# Residue Replacements in a Nanobody Modelled Against the Conjugal Transfer Protein TraD

The target was the conjugal transfer protein TraD from Pseudomonadota, in a sequence that may represent only one of its domains. No laboratory measurements entered this work; the structures and the binding effects alike are computational predictions.

Target sequence: MTNENEKAKDAPKTLEQWLRDRVAHIKGLKAPSEQQQMLVILAEKPVRDEMDERKLTTIIRAEKATDRAAKARQAATKMIRAEHRAAQEAKKKARDHEMFEAAGLMSMAGLLDKVTGKPLLDRAELLGALMGLAAVPADHPKRNEWKQAGAEKLAKEAKPK

Starting nanobody sequence: EVQLVESGGGLVQAGGSLRLFCAASGFTVSGLNMAWLRQAPGKRREWVALILSDDLTDYADSVKDRFTISRDNAKNTVSLQMNSLKPEDTAIYFCARYRFFEVLLWGQGTQVTVSS

In the starting model, the nanobody lay across helical segments of the target and the loops beside them. CDR3 supplied the centre of the contact. The binder's Phe100 sat among the target's Leu15, Leu19, Leu56 and Ile60, while its Phe101 lay on Glu16, Leu19 and Arg20. Charged pairs surrounded this greasy core: the binder's Arg97 and Arg99 faced the target's Glu50, and its Asp54 in CDR2 faced the target's Arg61. CDR1 lay near the target's Glu50, Glu53 and Arg54. Each candidate below carried one or more replacements and was compared with the parent, the best design up to that point.

1. The first candidate combined two CDR3 replacements, Arg99 to His and Phe100 to Ile. In the parent, Arg99 formed a salt bridge with the target's Glu50 and a hydrogen bond to the backbone of its Arg48, while Phe100 filled the greasy cluster. What was modelled here appeared to impair binding to the target, so the parent was retained. No reliable contacts could be read for either new residue. A likely reason is that isoleucine, though greasy, lacks the flat aromatic ring of phenylalanine.

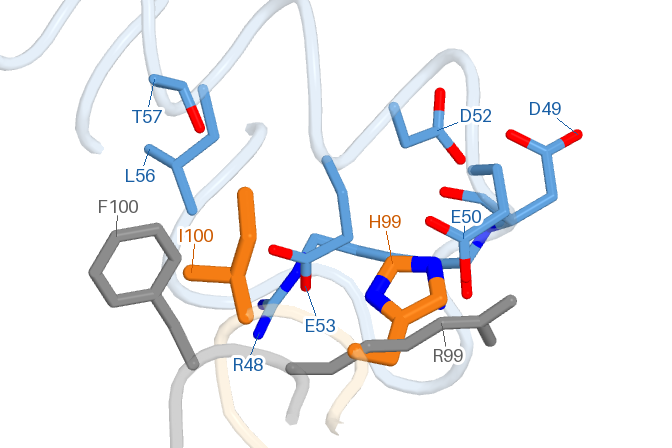
Arg99 to His and Phe100 to Ile laid onto the earlier design's pose, with the old side chains in gray, the new ones in orange and target residues including Arg48, Glu50, Glu53 and Leu56 in blue. In every panel, a dashed line is a polar contact in that particular model; only those that persist from model to model count as bonds in the text.

2. The next candidate paired Asn33 to His in CDR1 with Ser53 to Trp in CDR2. Asn33 had hydrogen-bonded to the target's Glu53, and Ser53 had made only glancing contact with Arg54 and Thr57. Grafting both replacements onto the parent was predicted to improve its grip on the target, and they were carried forward together. His33 kept the hydrogen bond to Glu53, added one to Thr57 and lay against Glu53; Trp53 covered Arg54 and Thr57. The binder's Leu52 lost its contact with Thr57. The gain probably reflects the larger surface of the two new rings, although their shares cannot be separated.

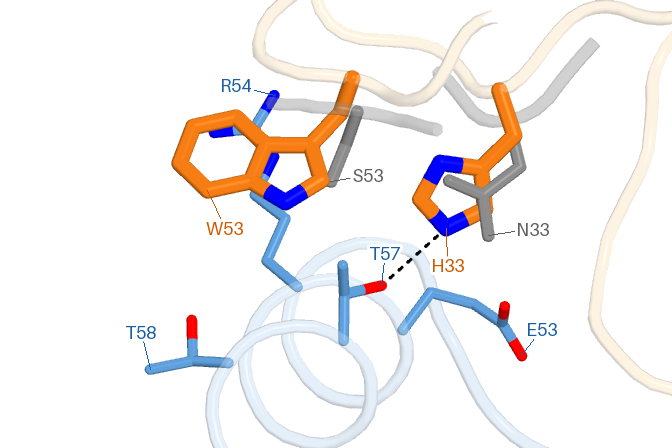
Asn33 to His and Ser53 to Trp beside the target's Glu53, Arg54, Thr57 and Thr58.

3. Three replacements were then assessed together: Gly31 to Trp, Asp54 to Glu and Arg99 to His. Gly31 had offered a backbone hydrogen bond to the target's Arg54, Asp54 a salt bridge to Arg61, and Arg99 its salt bridge to Glu50. The binder was predicted to underperform the parent by a wide margin, and the parent stood. The model gave no dependable placement for the new residues. Histidine is shorter than arginine and carries less positive charge, which may have weakened the pairing with Glu50; the other two replacements may have contributed as well.

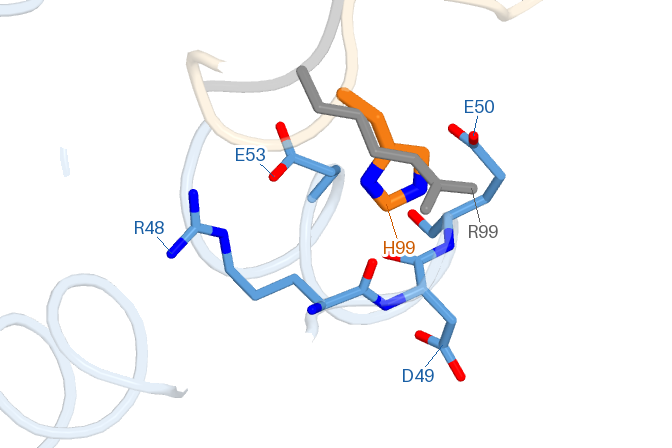
Arg99 to His laid onto the earlier design's pose, near the target's Arg48, Asp49, Glu50 and Glu53.

4. Consider next Leu32 to Glu in CDR1 with Tyr98 to Leu in CDR3. Leu32 had rested on the target's Glu50, and Tyr98 had both hydrogen-bonded to Glu16 and lain against it. The pair was predicted to hurt binding severely, and the parent was unchanged. The contacts of Glu32 and Leu98 could not be resolved. Leucine cannot replace the hydrogen bond of the tyrosine side chain, and a glutamate at position 32 would probably be unwelcome near Glu50; the two effects were not tested apart.

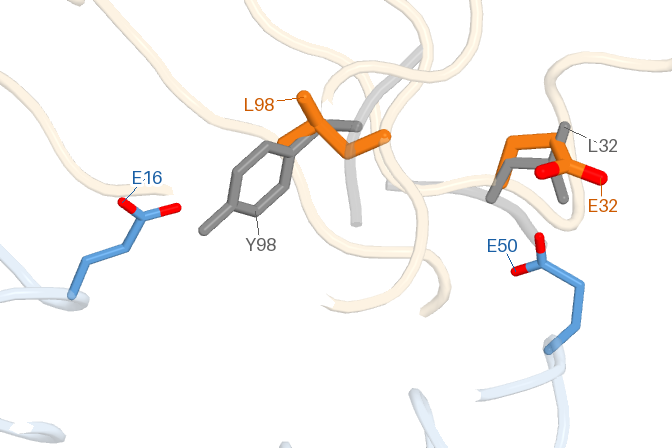
Leu32 to Glu and Tyr98 to Leu laid onto the earlier design's pose, near the target's Glu16 and Glu50.

5. Gly31 to Gln and Asp54 to Gln came next. As before, Gly31 held the target's Arg54 through its backbone, and Asp54 held Arg61 through a salt bridge. The computed binding call was strongly weakened relative to the parent, which was kept. Neither glutamine could be placed with confidence. Because glutamine is neutral, it cannot form the salt bridge to Arg61, a plausible contributor to the loss.

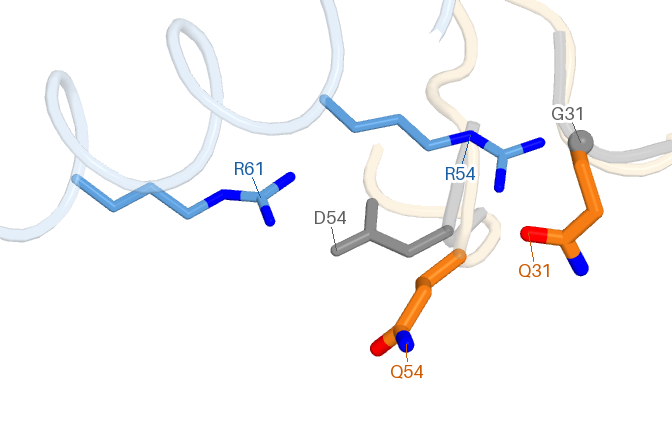
Gly31 to Gln and Asp54 to Gln laid onto the earlier design's pose, near the target's Arg54 and Arg61.

6. The following candidate joined Gly31 to Asp with Leu56 to Gly in CDR2. Gly31 still made its backbone hydrogen bond to the target's Arg54, and Leu56 lay against Arg61. What was modelled in this case appeared to enhance binding to the target, and both replacements entered the parent. Asp31 and Gly56 themselves made only marginal contact with Arg54 and Arg61. Elsewhere, however, the binder's Leu52 and Asp58 gained packing on the target's Leu15, and Asp58 also hydrogen-bonded to that residue's backbone. Removing the bulk of Leu56 may have allowed CDR2 to settle, but the contacts do not show which replacement mattered.

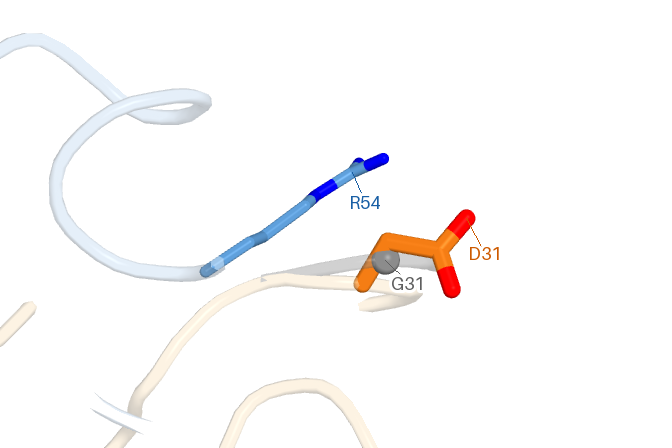
Gly31 to Asp beside the target's Arg54.

7. In CDR3, Arg99 to Ser was combined with Phe101 to Leu. Arg99 bridged to the target's Glu50 and bonded to the backbone of Arg48; Phe101 made a backbone hydrogen bond to Glu16 and packed on Glu16, Leu19 and Arg20. Grafting the pair onto the parent was predicted to loosen its grip on the target badly, so neither was adopted. No trustworthy contacts emerged for the new residues. With Glu102 still in place, serine left this part of the loop without the positive charge of Arg99, which may explain the loss.

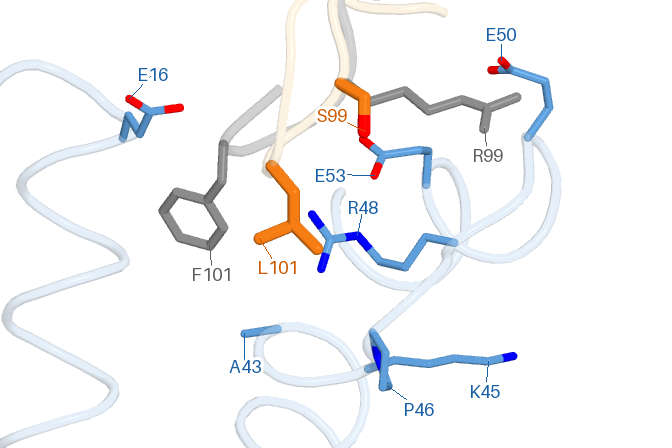
Arg99 to Ser and Phe101 to Leu laid onto the earlier design's pose, near target residues including Glu16, Ala43, Arg48, Glu50 and Glu53.

8. Phe101 to Leu was next assessed with Glu102 to Arg. Phe101 made the contacts just described, whereas Glu102 had no steady partner on the target. The binder was predicted to perform much like the parent, and the parent was not replaced. Leu101 retained the backbone hydrogen bond to Glu16 and packed on Leu19, Arg20 and Ala43. The Arg102 side chain reached the backbone of Lys45 and Pro46 but lay close to the like-charged Arg48. Its new hydrogen bonds may have been offset by that repulsion.

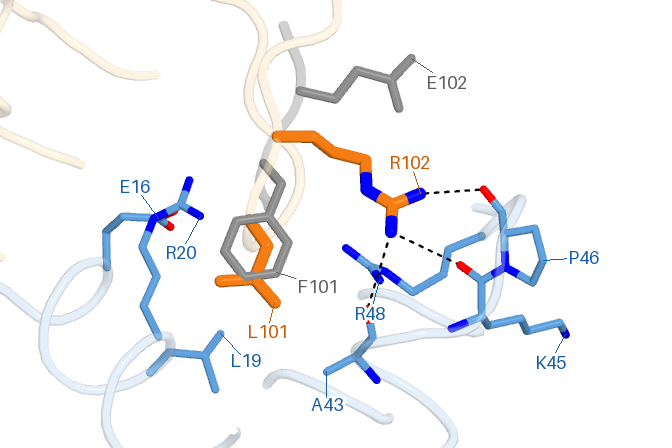
Phe101 to Leu and Glu102 to Arg beside target residues including Glu16, Leu19, Arg20, Ala43, Lys45, Pro46 and Arg48.

9. Another CDR3 pair was Arg97 to Leu and Phe100 to Tyr. Arg97 formed a salt bridge with the target's Glu50, and Phe100 occupied the cluster of Leu15, Leu19, Leu56 and Ile60. This combination was predicted to hurt binding to the target heavily, and the parent remained in place. The new contacts were too uncertain to describe. Leucine has no charge with which to answer Glu50, a probable part of the cost; the share due to Tyr100 is unknown.

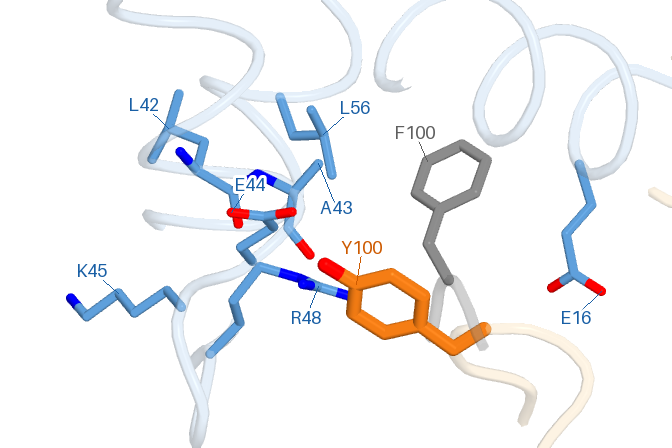
Phe100 to Tyr laid onto the earlier design's pose, near target residues including Glu16, Leu42, Ala43, Arg48 and Leu56.

10. Three replacements followed: Leu52 to Asn, Asp58 to His and Phe100 to Trp. Leu52 and Asp58 both touched the target's Leu15, the latter also bonding to its backbone, and Phe100 held the greasy cluster. The predicted binding call was far weaker than for the parent, which was retained. None of the three new residues had a reliable placement. Tryptophan is larger than phenylalanine and may have fitted the cluster poorly, though the CDR2 changes could equally have been responsible.

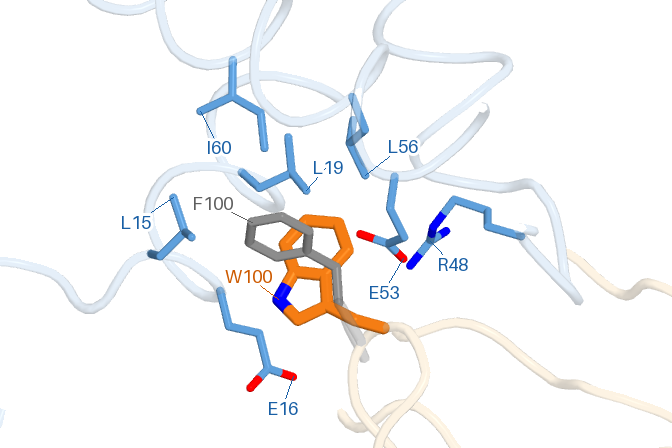
Phe100 to Trp near target residues including Leu15, Leu19, Arg48, Glu53, Leu56 and Ile60.

11. Gly56 to Ala was then combined with Phe101 to Leu. Gly56 only grazed the target's Arg61, while Phe101 held Glu16, Leu19 and Arg20. What was modelled here appeared to impair binding to the target, and the parent was kept. Ala56 still only grazed Arg61, and Leu101 kept its backbone bond to Glu16 while packing on Leu19, Arg20 and Ala43. Trp53 gained a hydrogen bond to Thr57 and Phe100 packed on that residue, but His33 lost its own bond there. These mixed contacts do not account for the decline.

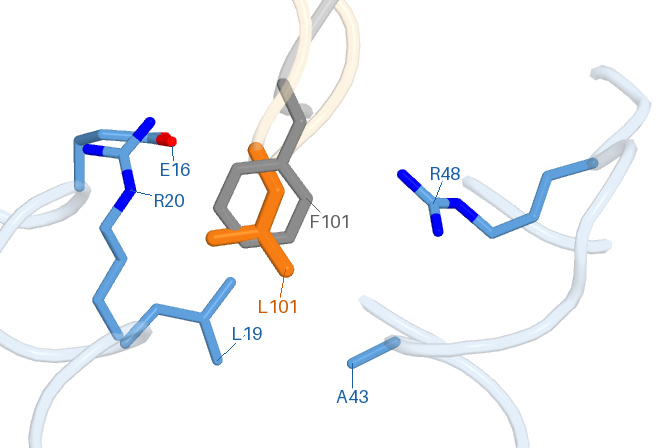
Phe101 to Leu beside the target's Glu16, Leu19, Arg20, Ala43 and Arg48.

12. The next candidate carried Asp54 to Leu and Arg99 to Ser. Both parent residues formed salt bridges, Asp54 with the target's Arg61 and Arg99 with its Glu50. Grafting these replacements onto the parent was predicted to loosen its grip on the target greatly, and they were set aside. The model did not settle on contacts for either. The simplest inference is that two charged pairings were given up at once.

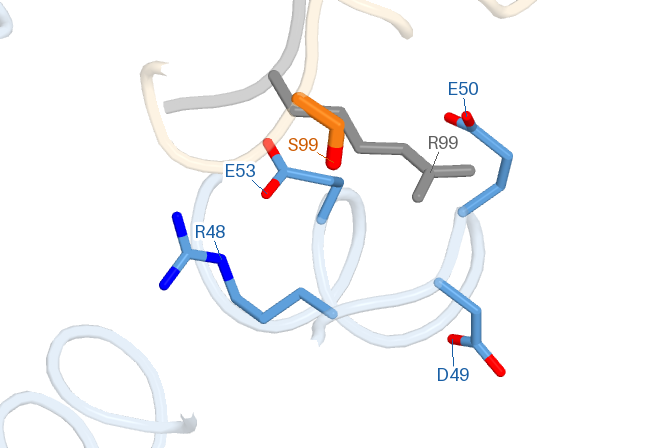
Arg99 to Ser laid onto the earlier design's pose, near the target's Arg48, Asp49, Glu50 and Glu53.

13. Arg99 to Ser, Phe101 to Leu and Glu102 to Arg were now assessed as a set. In the parent, Arg99 bridged to the target's Glu50, Phe101 packed on Glu16, Leu19 and Arg20, and Glu102 had no steady contact. The binder was predicted to outperform the parent, and all three replacements were carried forward. Ser99 hydrogen-bonded to Arg48 and Glu53, Leu101 kept its backbone bond to Glu16, and the Arg102 side chain bonded to the backbone of Ala43, Lys45 and Pro46. Candidate 7 had lacked only Arg102 and candidate 8 only Ser99, so the predicted gain depended on having both alongside Leu101. Arg102 may have made up for the positive charge lost at position 99.

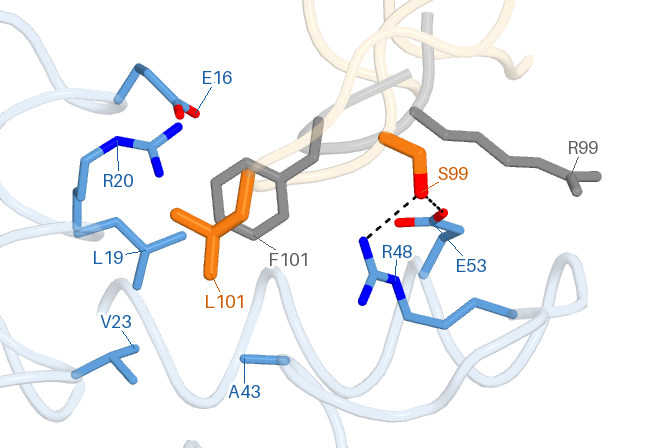
Arg99 to Ser and Phe101 to Leu beside target residues including Glu16, Leu19, Arg20, Arg48 and Glu53.

14. Three positions were altered again: His33 to Asn, Trp53 to Ala and Leu101 to Phe. His33 bonded to the target's Glu53, Trp53 packed on Arg54 and Thr57 and bonded to the latter, and Leu101 lay on Leu19 and Arg20. Together, the replacements were predicted to hurt binding sharply, leaving the parent as it was. Their contacts could not be assigned. Alanine is far smaller than tryptophan and would cover less of Arg54 and Thr57, a likely but not isolated cause.

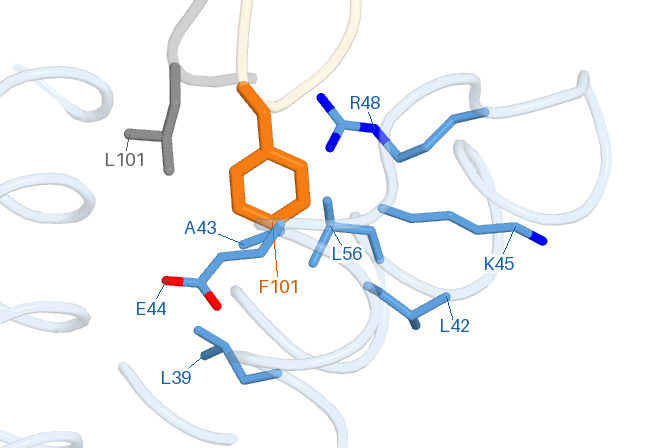
Leu101 to Phe laid onto the earlier design's pose, near target residues including Leu39, Leu42, Ala43, Arg48 and Leu56.

15. Leu50 to Val in CDR2 was joined with Tyr98 to Glu in CDR3. Leu50 packed on the target's Leu15, and Tyr98 bonded to and lay against Glu16. The computed binding call was much weaker than for the parent, which was retained. Val50 had no steady contact, and Glu98 sat near the like-charged Glu16, although Leu101 gained packing on that residue. Repulsion between the two glutamates probably contributed, together with the lost contact at Leu15.

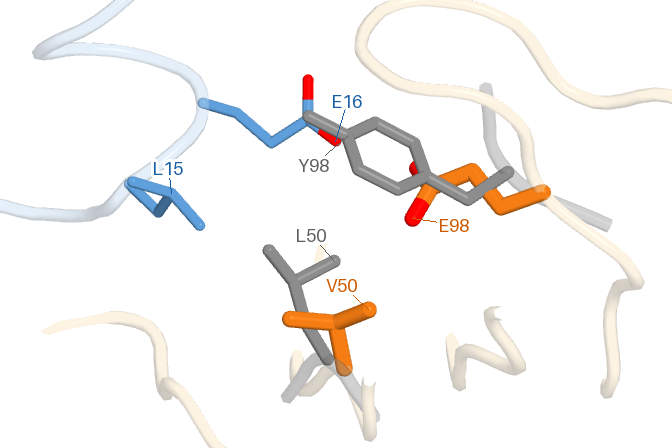
Leu50 to Val and Tyr98 to Glu beside the target's Leu15 and Glu16.

16. Trp53 to Glu, Ser99 to Thr and Phe100 to Gly formed the following candidate. Trp53 covered the target's Arg54 and Thr57, Ser99 bonded to Arg48 and Glu53, and Phe100 packed on Leu19, Leu56, Thr57 and Ile60. What was modelled in this case appeared to impair binding to the target severely, and the parent was unchanged. No firm contacts could be read. Glycine has no side chain to fill the greasy cluster, which is probably one cause among the three.

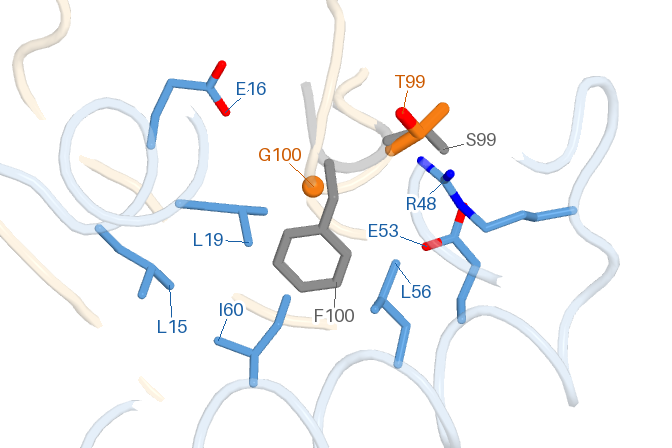
Ser99 to Thr and Phe100 to Gly laid onto the earlier design's pose, near target residues including Leu19, Arg48, Glu53, Leu56 and Ile60.

17. His33 to Arg was paired with Phe100 to Ile. His33 bonded to and packed on the target's Glu53, and Phe100 held the same cluster as before. Grafting the pair onto the parent was predicted to loosen its grip on the target substantially, and neither was kept. The new contacts remained unresolved. As in candidate 1, isoleucine would lack the aromatic face of phenylalanine; a positive charge facing Glu53 did not rescue the combination.

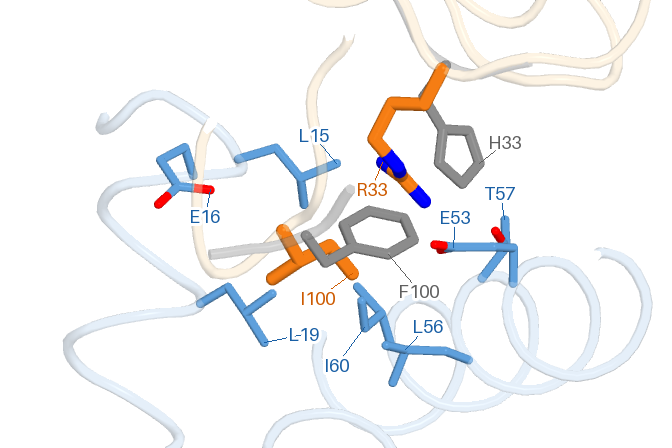
His33 to Arg and Phe100 to Ile laid onto the earlier design's pose, near target residues including Leu19, Glu53, Leu56, Thr57 and Ile60.

The best design overall was therefore the parent established by candidate 13. It carried Gly31 to Asp, Asn33 to His, Ser53 to Trp, Leu56 to Gly, Arg99 to Ser, Phe101 to Leu and Glu102 to Arg. It was predicted to bind far better than the starting design, with moderate confidence in its interface.

Final nanobody sequence: EVQLVESGGGLVQAGGSLRLFCAASGFTVSDLHMAWLRQAPGKRREWVALILWDDGTDYADSVKDRFTISRDNAKNTVSLQMNSLKPEDTAIYFCARYSFLRVLLWGQGTQVTVSS

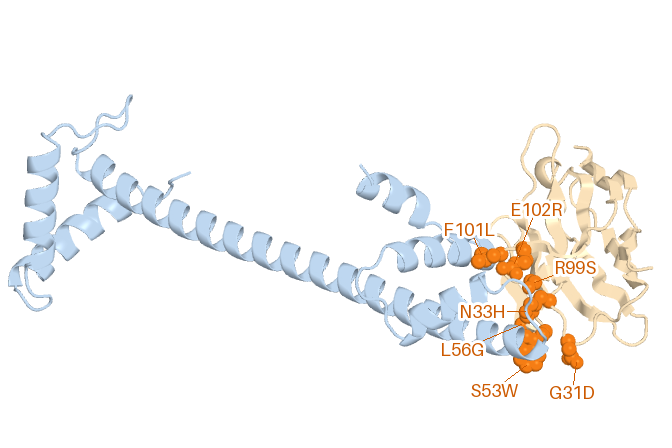
The whole final complex, with the target in pale blue, the binder in pale orange and the side chains that differ from the start as orange spheres.

Taken together, the predictions favor a binder with a greasy, aromatic centre and well-matched polar contacts around it. Position 100 appeared to want phenylalanine, set among the target's Leu19, Leu56, Thr57 and Ile60: isoleucine, tyrosine, tryptophan and glycine all featured in losing candidates, though never alone. Position 98 favored tyrosine against the target's Glu16, and the losses with leucine and glutamate argue against giving up its hydrogen bond or adding negative charge there.

In CDR2, tryptophan at position 53 suited Arg54 and Thr57, while aspartate at 54 was best left to pair with Arg61; glutamate, glutamine and leucine at 54 all appeared in much weaker candidates. Leu50 and Asp58 were worth keeping for their contacts with Leu15, and glycine at 56 accompanied a gain. In CDR1, histidine at 33 served Glu53 well. Aspartate at 31 also came with a gain, but it lay near the target's Glu50 in the final model, so its own value is uncertain.

The clearest lesson concerned combinations. Serine at 99 was favored only with arginine at 102, whose side chain reached the backbone of Ala43, Lys45 and Pro46, and with leucine at 101. What the predictions advise against is removing a charged partner without compensation, placing negative charge beside Glu16, or reshaping the residue at the greasy centre. Most replacements were tested in groups, so these preferences remain provisional.